The target, a ribosomal protein/NADH dehydrogenase domain-containing protein from Triparma: MPHWPSKTVSTRLIKYISSVKISYNPFLPSPSDPKHSRGVREFESRLGAPRYKVSNPSLQITRDVHNRVWEGEGGNVKVTFVNGDVMELKGWKGKVGEIEDEVFRRAEDIEFDYEKQGKSVE

The starting binder, a nanobody numbered sequentially along its chain: QVQLQESGGGLVQAGGSLRLSCAASGSNLNIYSMGWYRQAPGKQREFVAISKPVIILYAGSVKGRFTISRDNAKNTVYLQMNSLEPEDTAVYYCNVYANERQYWGQGTQVTVSA

A model of the two together, with the target as the first chain:
Amino acid sequence: MPHWPSKTVSTRLIKYISSVKISYNPFLPSPSDPKHSRGVREFESRLGAPRYKVSNPSLQITRDVHNRVWEGEGGNVKVTFVNGDVMELKGWKGKVGEIEDEVFRRAEDIEFDYEKQGKSVE
Amino acid sequence: QVQLQESGGGLVQAGGSLRLSCAASGSNLNIYSMGWYRQAPGKQREFVAISKPVIILYAGSVKGRFTISRDNAKNTVYLQMNSLEPEDTAVYYCNVYANERQYWGQGTQVTVSA
């Protein structure tokens, strides 16, 4: 199934994410522009879902939008997980679903490791 | 059939730097990810850093000190290790996911003395 995770699963897994930092050039939103950041912007929008705020009230979402020093392509996402792991997507021009697949797959790995240790997020 | 050639390990004093390399070779090589794991004496093997297309993942213990990079033309992954500490002492293993299979290097020893 290419639609991982479901809303139920992602709501559970968001507990394993401490912060998400997002950056992109706000003046290059067009899909026809080779430097577009559509997938990253959609990911940011989805992170605002009320279910995530309820499940993980401590989740920090930071937008660092640069227009005067931005020379990259696409968008950037930096995810810090509760165990300290860091995932970086640099110059992402792909679809939002692919971002979610990678981020929540790592969160699921961390959940598995926590369960093996008898450890919980809170 | 994929073969991995690791290099760059050794002995270094705390605060020093080392650069590990791992070159993958083989016919019809379709590499998805390349990365590094390490295993200290008496501990389980732990992930250090993995590079996928446009995605990089670091273990929290090495964040800010280690940098992974790839040269796709050479099918080679590098690990630049700065600000090394004695707890970084371990055998470092290259891991490559290619042709729908995982491949492991033979390991290279990194020893960080106080």

The site comprised a stretch of target strand from G84 to W92 and the helical residues E102, R106 and K116. The binder's CDR2 loop ran alongside the strand, pairing with it backbone to backbone. Every structure and binding effect described here was predicted by computation, not measured. Each step made one swap in the reference, meaning the best design so far.

The first step swapped Y to F at position 58, in CDR2, where the binder's backbone hydrogen-bonded to that of target V86. The swap made predicted binding far worse. No reliable bound arrangement emerged. Only a hydroxyl had been removed, and the backbone contact did not explain so large a loss.

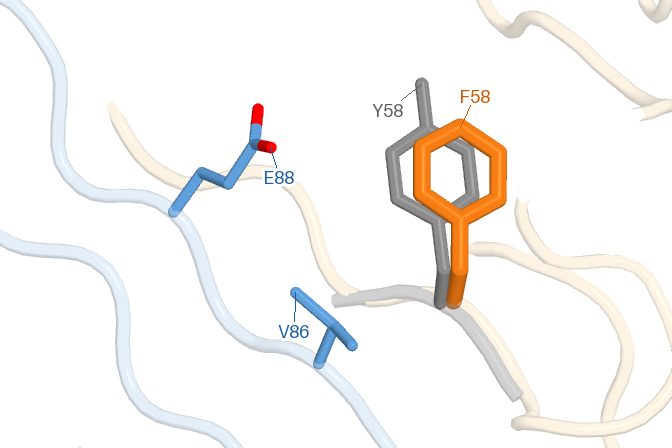
Y to F at position 58 near target V86 and E88, with the old side chain gray, the new one orange and target residues blue. Each close-up shows one of several predicted models, with close polar atoms joined by dashes; a bond that most other predictions lack is treated as absent in the text.

Next came I to F at position 55, a CDR2 residue nestled against target M87, L89, W92 and E102. Placed in the reference, it left modelled binding about where it was and was not kept. F55 touched only M87 and E102, and binder V54 lost its backbone bond to target K90. The ring seemed tolerable here without fitting any better.

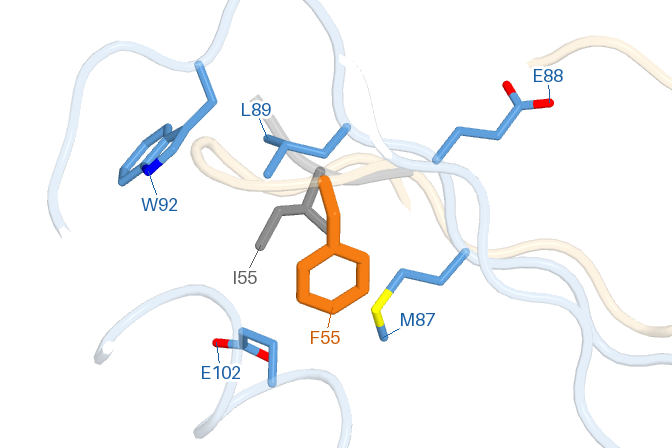
I to F at position 55, with target M87, L89, W92 and E102.

V to W at position 54 changed a CDR2 residue that rested on target W92 and shared a backbone hydrogen bond with K90. Carrying it, the nanobody was predicted to be a stronger binder, and it became the reference. W54 kept both contacts, although binder Y32 lost its hydrogen bond to target E102. The broad indole may have covered W92 more fully than valine had.

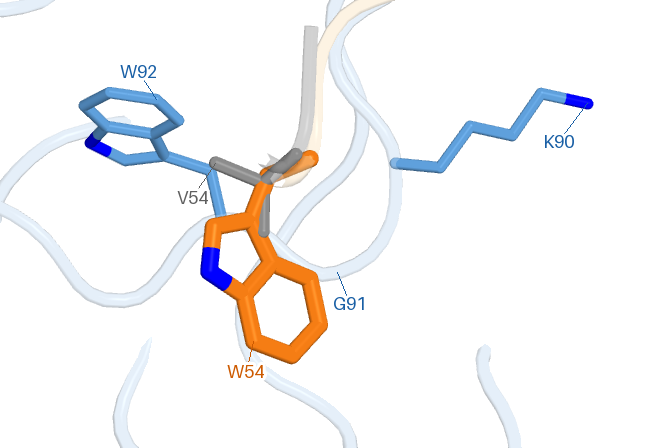
V to W at position 54, with target K90, G91 and W92.

W to S at position 54 then replaced that tryptophan beside target K90 and W92. Computed affinity turned out far lower, so W54 stayed. Serine preserved the backbone bond and still touched W92, but presumably offered it too little surface.

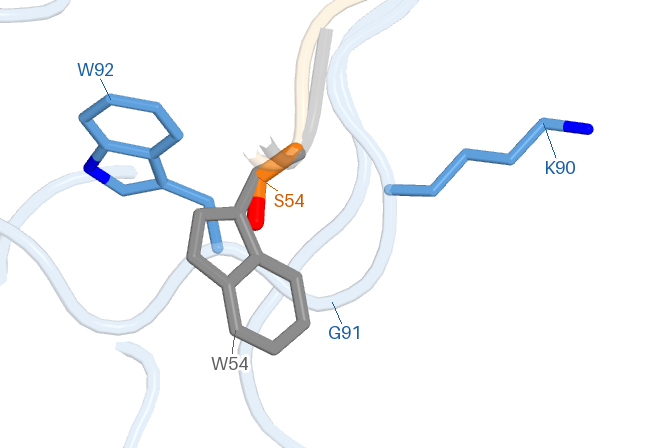
W to S at position 54, with target K90, G91 and W92.

L to K at position 57 altered a CDR2 leucine lying against target M87 and R106. Versus the reference, the variant was predicted to bind far worse. It could not be placed on the target with confidence. Lysine probably sacrificed nonpolar contact with M87 while bringing a positive charge toward R106.

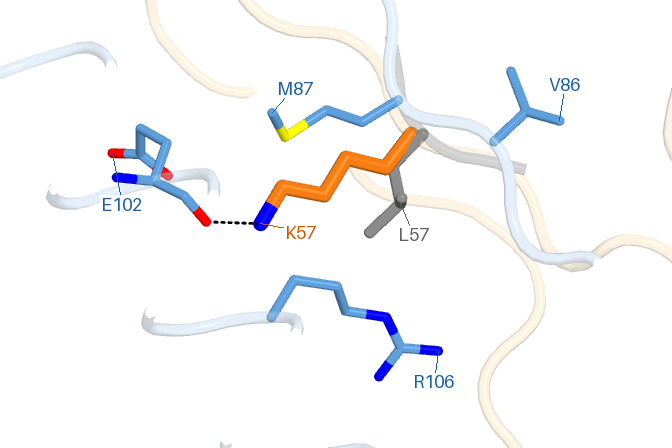
L to K at position 57, with target M87, E102 and R106.

A to R at position 59 changed a CDR2 residue that only grazed target D85. This made the binder engage the target better in the model, and the design with W54 and R59 became the reference. R59 itself still hardly reached D85. Elsewhere, binder framework residue F47 settled against target D85 and R106, and binder K63 formed a salt bridge with target E88. The benefit therefore looked indirect, perhaps from a small shift in how the nanobody sat.

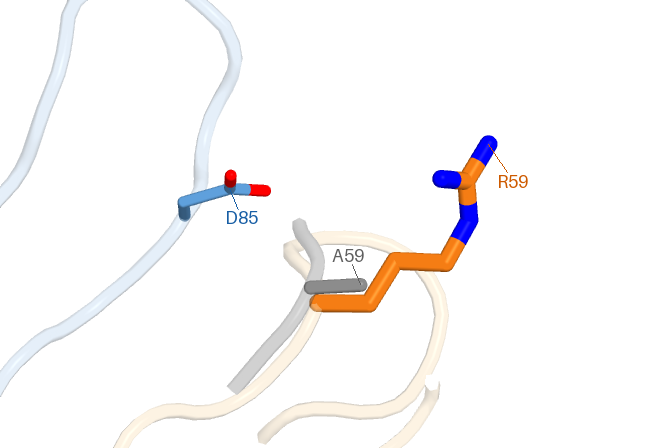
A to R at position 59, with target D85.

I to N at position 55 revisited the isoleucine among target M87, L89, W92 and E102. In the reference, it shifted predicted binding sharply for the worse. No dependable complex was found, plausibly because a polar amide is costly to bury among mostly nonpolar neighbours.

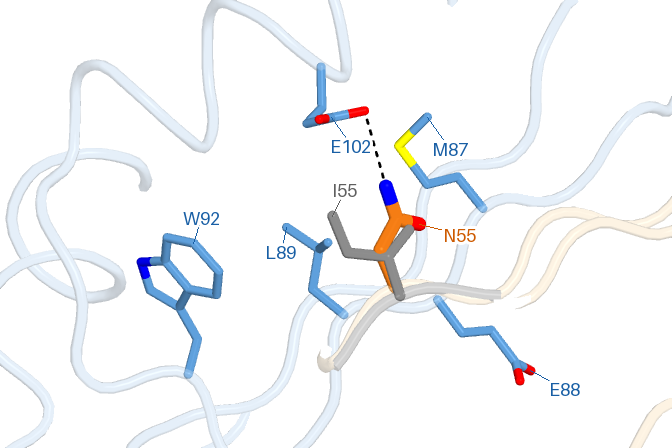
I to N at position 55, with target M87, L89, W92 and E102.

K to E at position 52 reversed the charge of the CDR2 residue that formed a salt bridge with target E102. With this swap, the nanobody was expected to be a far weaker binder than the reference. E52 sat close to the equally negative E102. Binder I55 also lost touch with target M87 and W92, and binder F47 with target R106, suggesting that repulsion had loosened the surrounding interface.

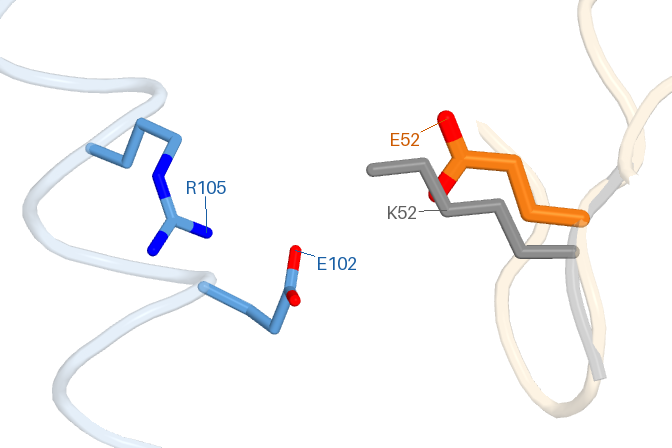
K to E at position 52, with target E102 and R105.

L to D at position 57 put an acid where leucine had met target M87 and R106. Predicted affinity came out far lower, and the binder's placement became uncertain. Aspartate could in principle pair with R106, but the failure of both charges suggested that leucine's nonpolar packing was what mattered.

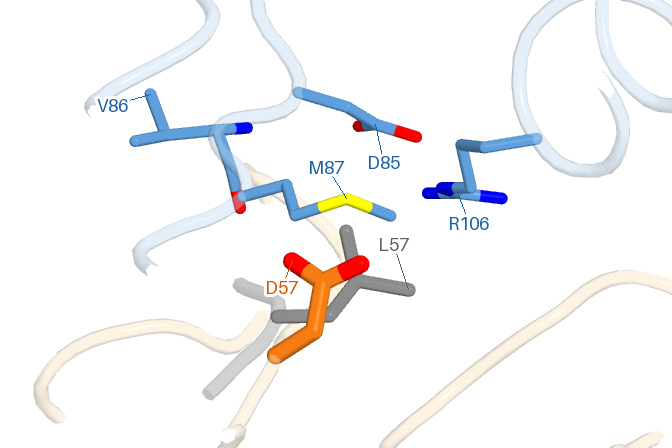
L to D at position 57, with target D85, M87 and R106.

I to R at position 55 introduced a long, charged side chain where isoleucine contacted target M87, L89, W92 and E102. Against the reference, it bound far worse in the model and gave no trustworthy arrangement. Any attraction to E102 apparently could not pay for crowding a charge into that greasy patch.

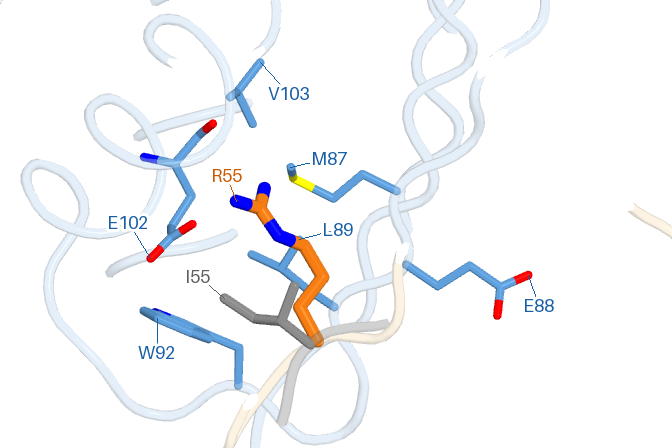
I to R at position 55, laid onto the earlier design's pose, with target M87, L89, W92 and E102.

Y to M at position 58 exchanged the tyrosine whose backbone paired with target V86. The binder was predicted to bind about as before, and the reference stood. M58 held the backbone bond, though the salt bridge from binder K63 to target E88 disappeared. In this background, neither ring nor hydroxyl seemed essential.

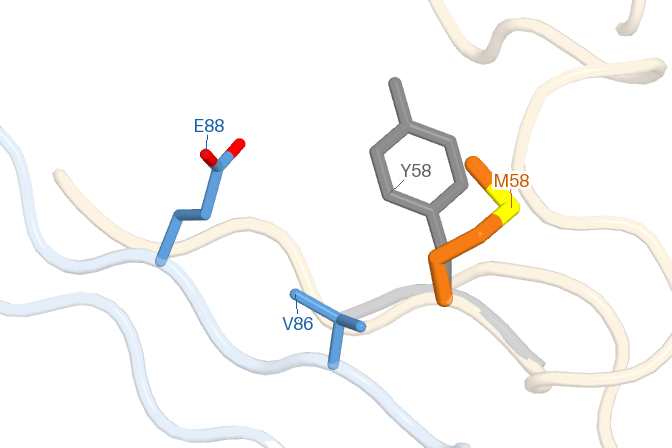
Y to M at position 58, with target V86 and E88.

I to H at position 56 changed the CDR2 residue paired through its backbone with target E88. It left computed binding roughly where it was and was not adopted. The backbone bond survived, and binder Y32 regained its hydrogen bond to target E102. Side chains alternate sides along a strand, so this one probably pointed away from the patch used by binder I55 and L57.

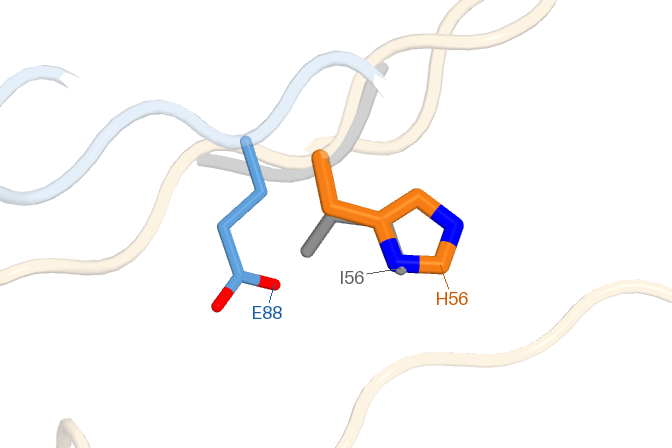
I to H at position 56, with target E88.

I to Y at position 55 again replaced the contact with target M87, L89, W92 and E102. Carrying it, the nanobody was a far weaker binder by prediction. Y55 lay against M87, L89 and E102 and hydrogen-bonded to E102, but it missed W92, and binder K52 lost its salt bridge. Since phenylalanine had been tolerated in the starting design, the hydroxyl may have competed with K52 for E102.

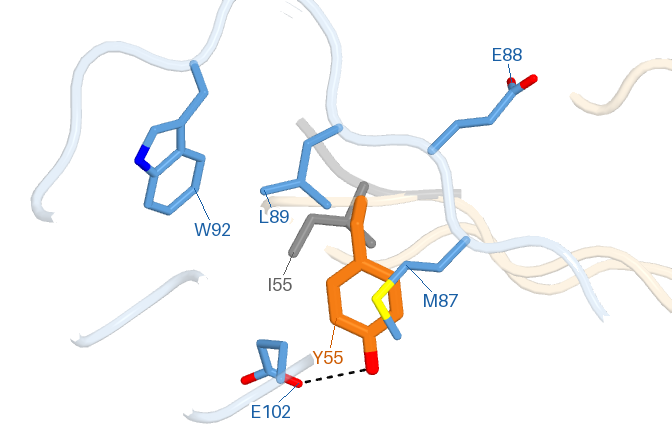
I to Y at position 55, with target M87, L89, W92 and E102.

Y to G at position 58 removed the side chain at the backbone pairing with target V86. Modelled affinity proved far lower. The pairing persisted, while binder R59 gained a salt bridge to target D85 but also approached the positive R106. That repulsion, or glycine's flexibility within a strand, could have outweighed the new bridge.

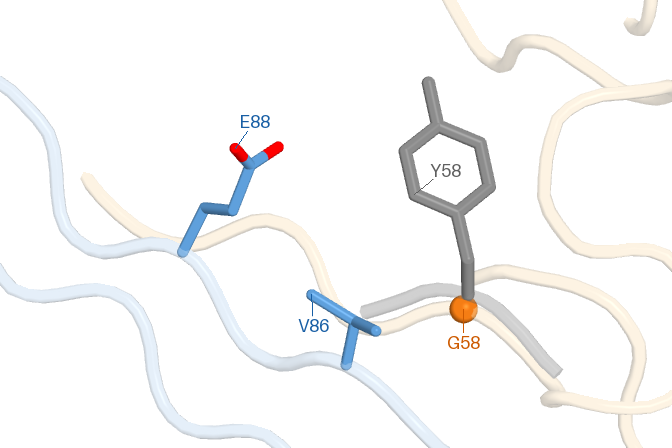
Y to G at position 58, with target V86 and E88.

Y to P at position 58 altered the same partner of target V86. Relative to the reference, it was computed to bind far worse, with no convincing bound structure. Proline lacks a backbone amide hydrogen and fits strands poorly, so it likely disrupted the pairing.

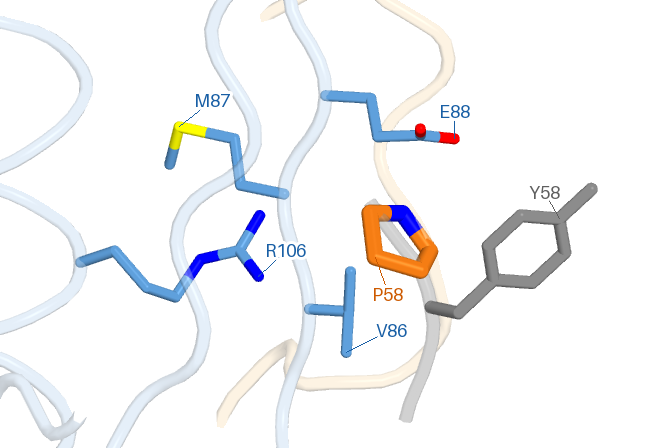
Y to P at position 58, with target V86, M87, E88 and R106.

W to E at position 54 replaced the tryptophan that leaned on target W92 and bonded to the backbone of K90. It made little difference to predicted binding, and W54 was retained. E54 kept both contacts. Glutamate reaches further than serine or valine and may have benefited from nearby target K90 and K93, although no salt bridge appeared.

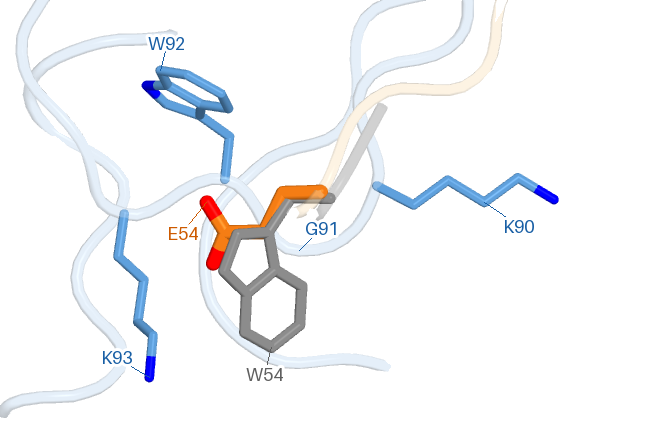
W to E at position 54, with target K90, W92 and K93.

Y to K at position 58 placed a positive charge on the residue paired with target V86. In the reference, it shifted modelled binding unfavorably, though less than glycine or proline had. The backbone bond held and binder K63 lost its bridge to target E88. Methionine had lost that bridge without penalty, so the added charge was the likelier cause.

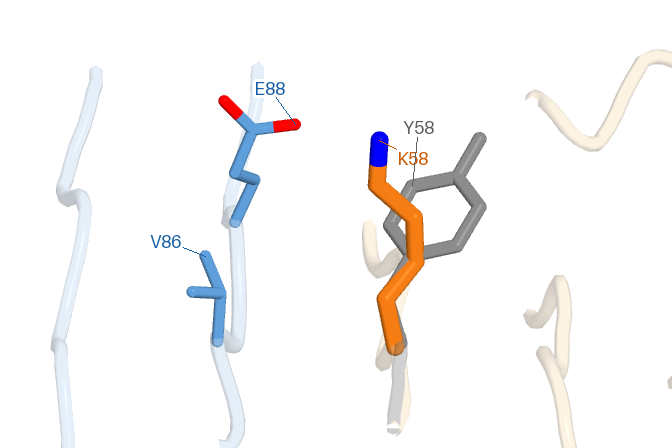
Y to K at position 58, with target V86 and E88.

I to M at position 56 changed the backbone partner of target E88. Versus the reference, it was predicted to bind about equally well and was not kept. M56 maintained the bond, again suggesting that this position worked mainly through its backbone.

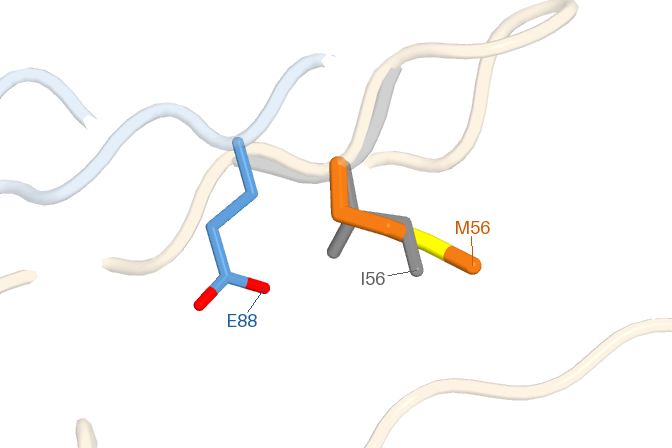
I to M at position 56, with target E88.

The best design carried V to W at position 54 and A to R at position 59. It was predicted to bind far better than the start, with a confidently modelled interface.

Its sequence: QVQLQESGGGLVQAGGSLRLSCAASGSNLNIYSMGWYRQAPGKQREFVAISKPWIILYRGSVKGRFTISRDNAKNTVYLQMNSLEPEDTAVYYCNVYANERQYWGQGTQVTVSA

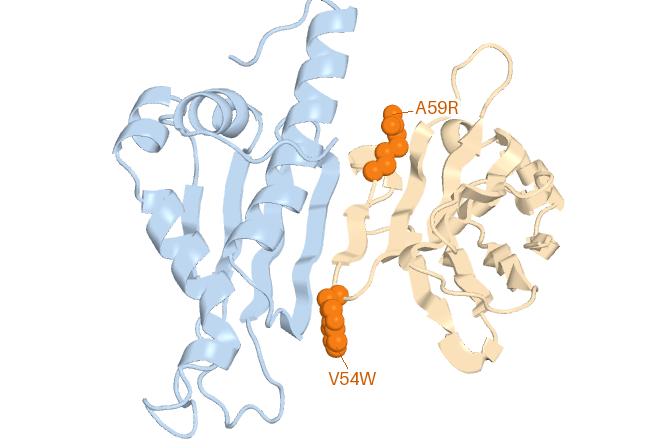
The final complex, with the target pale blue, the binder pale orange and the changed side chains W54 and R59 as orange spheres.

The predictions favored a binder whose backbone at positions 54, 56 and 58 paired with target K90, E88 and V86. They called for nonpolar side chains at 55 and 57, with isoleucine against target M87, L89 and W92 and leucine against M87 and R106, plus a positive K52 facing target E102. Position 54 did best with tryptophan or glutamate, and arginine at 59 helped, apparently through framework contacts from binder F47 and K63. Position 56 accepted both alternatives tried, while 58 suited tyrosine or methionine.

The choices they disfavored were an acid at 52, serine at 54, polar or charged groups at 55, either charge at 57, and glycine, proline or lysine at 58, along with phenylalanine there in the starting background.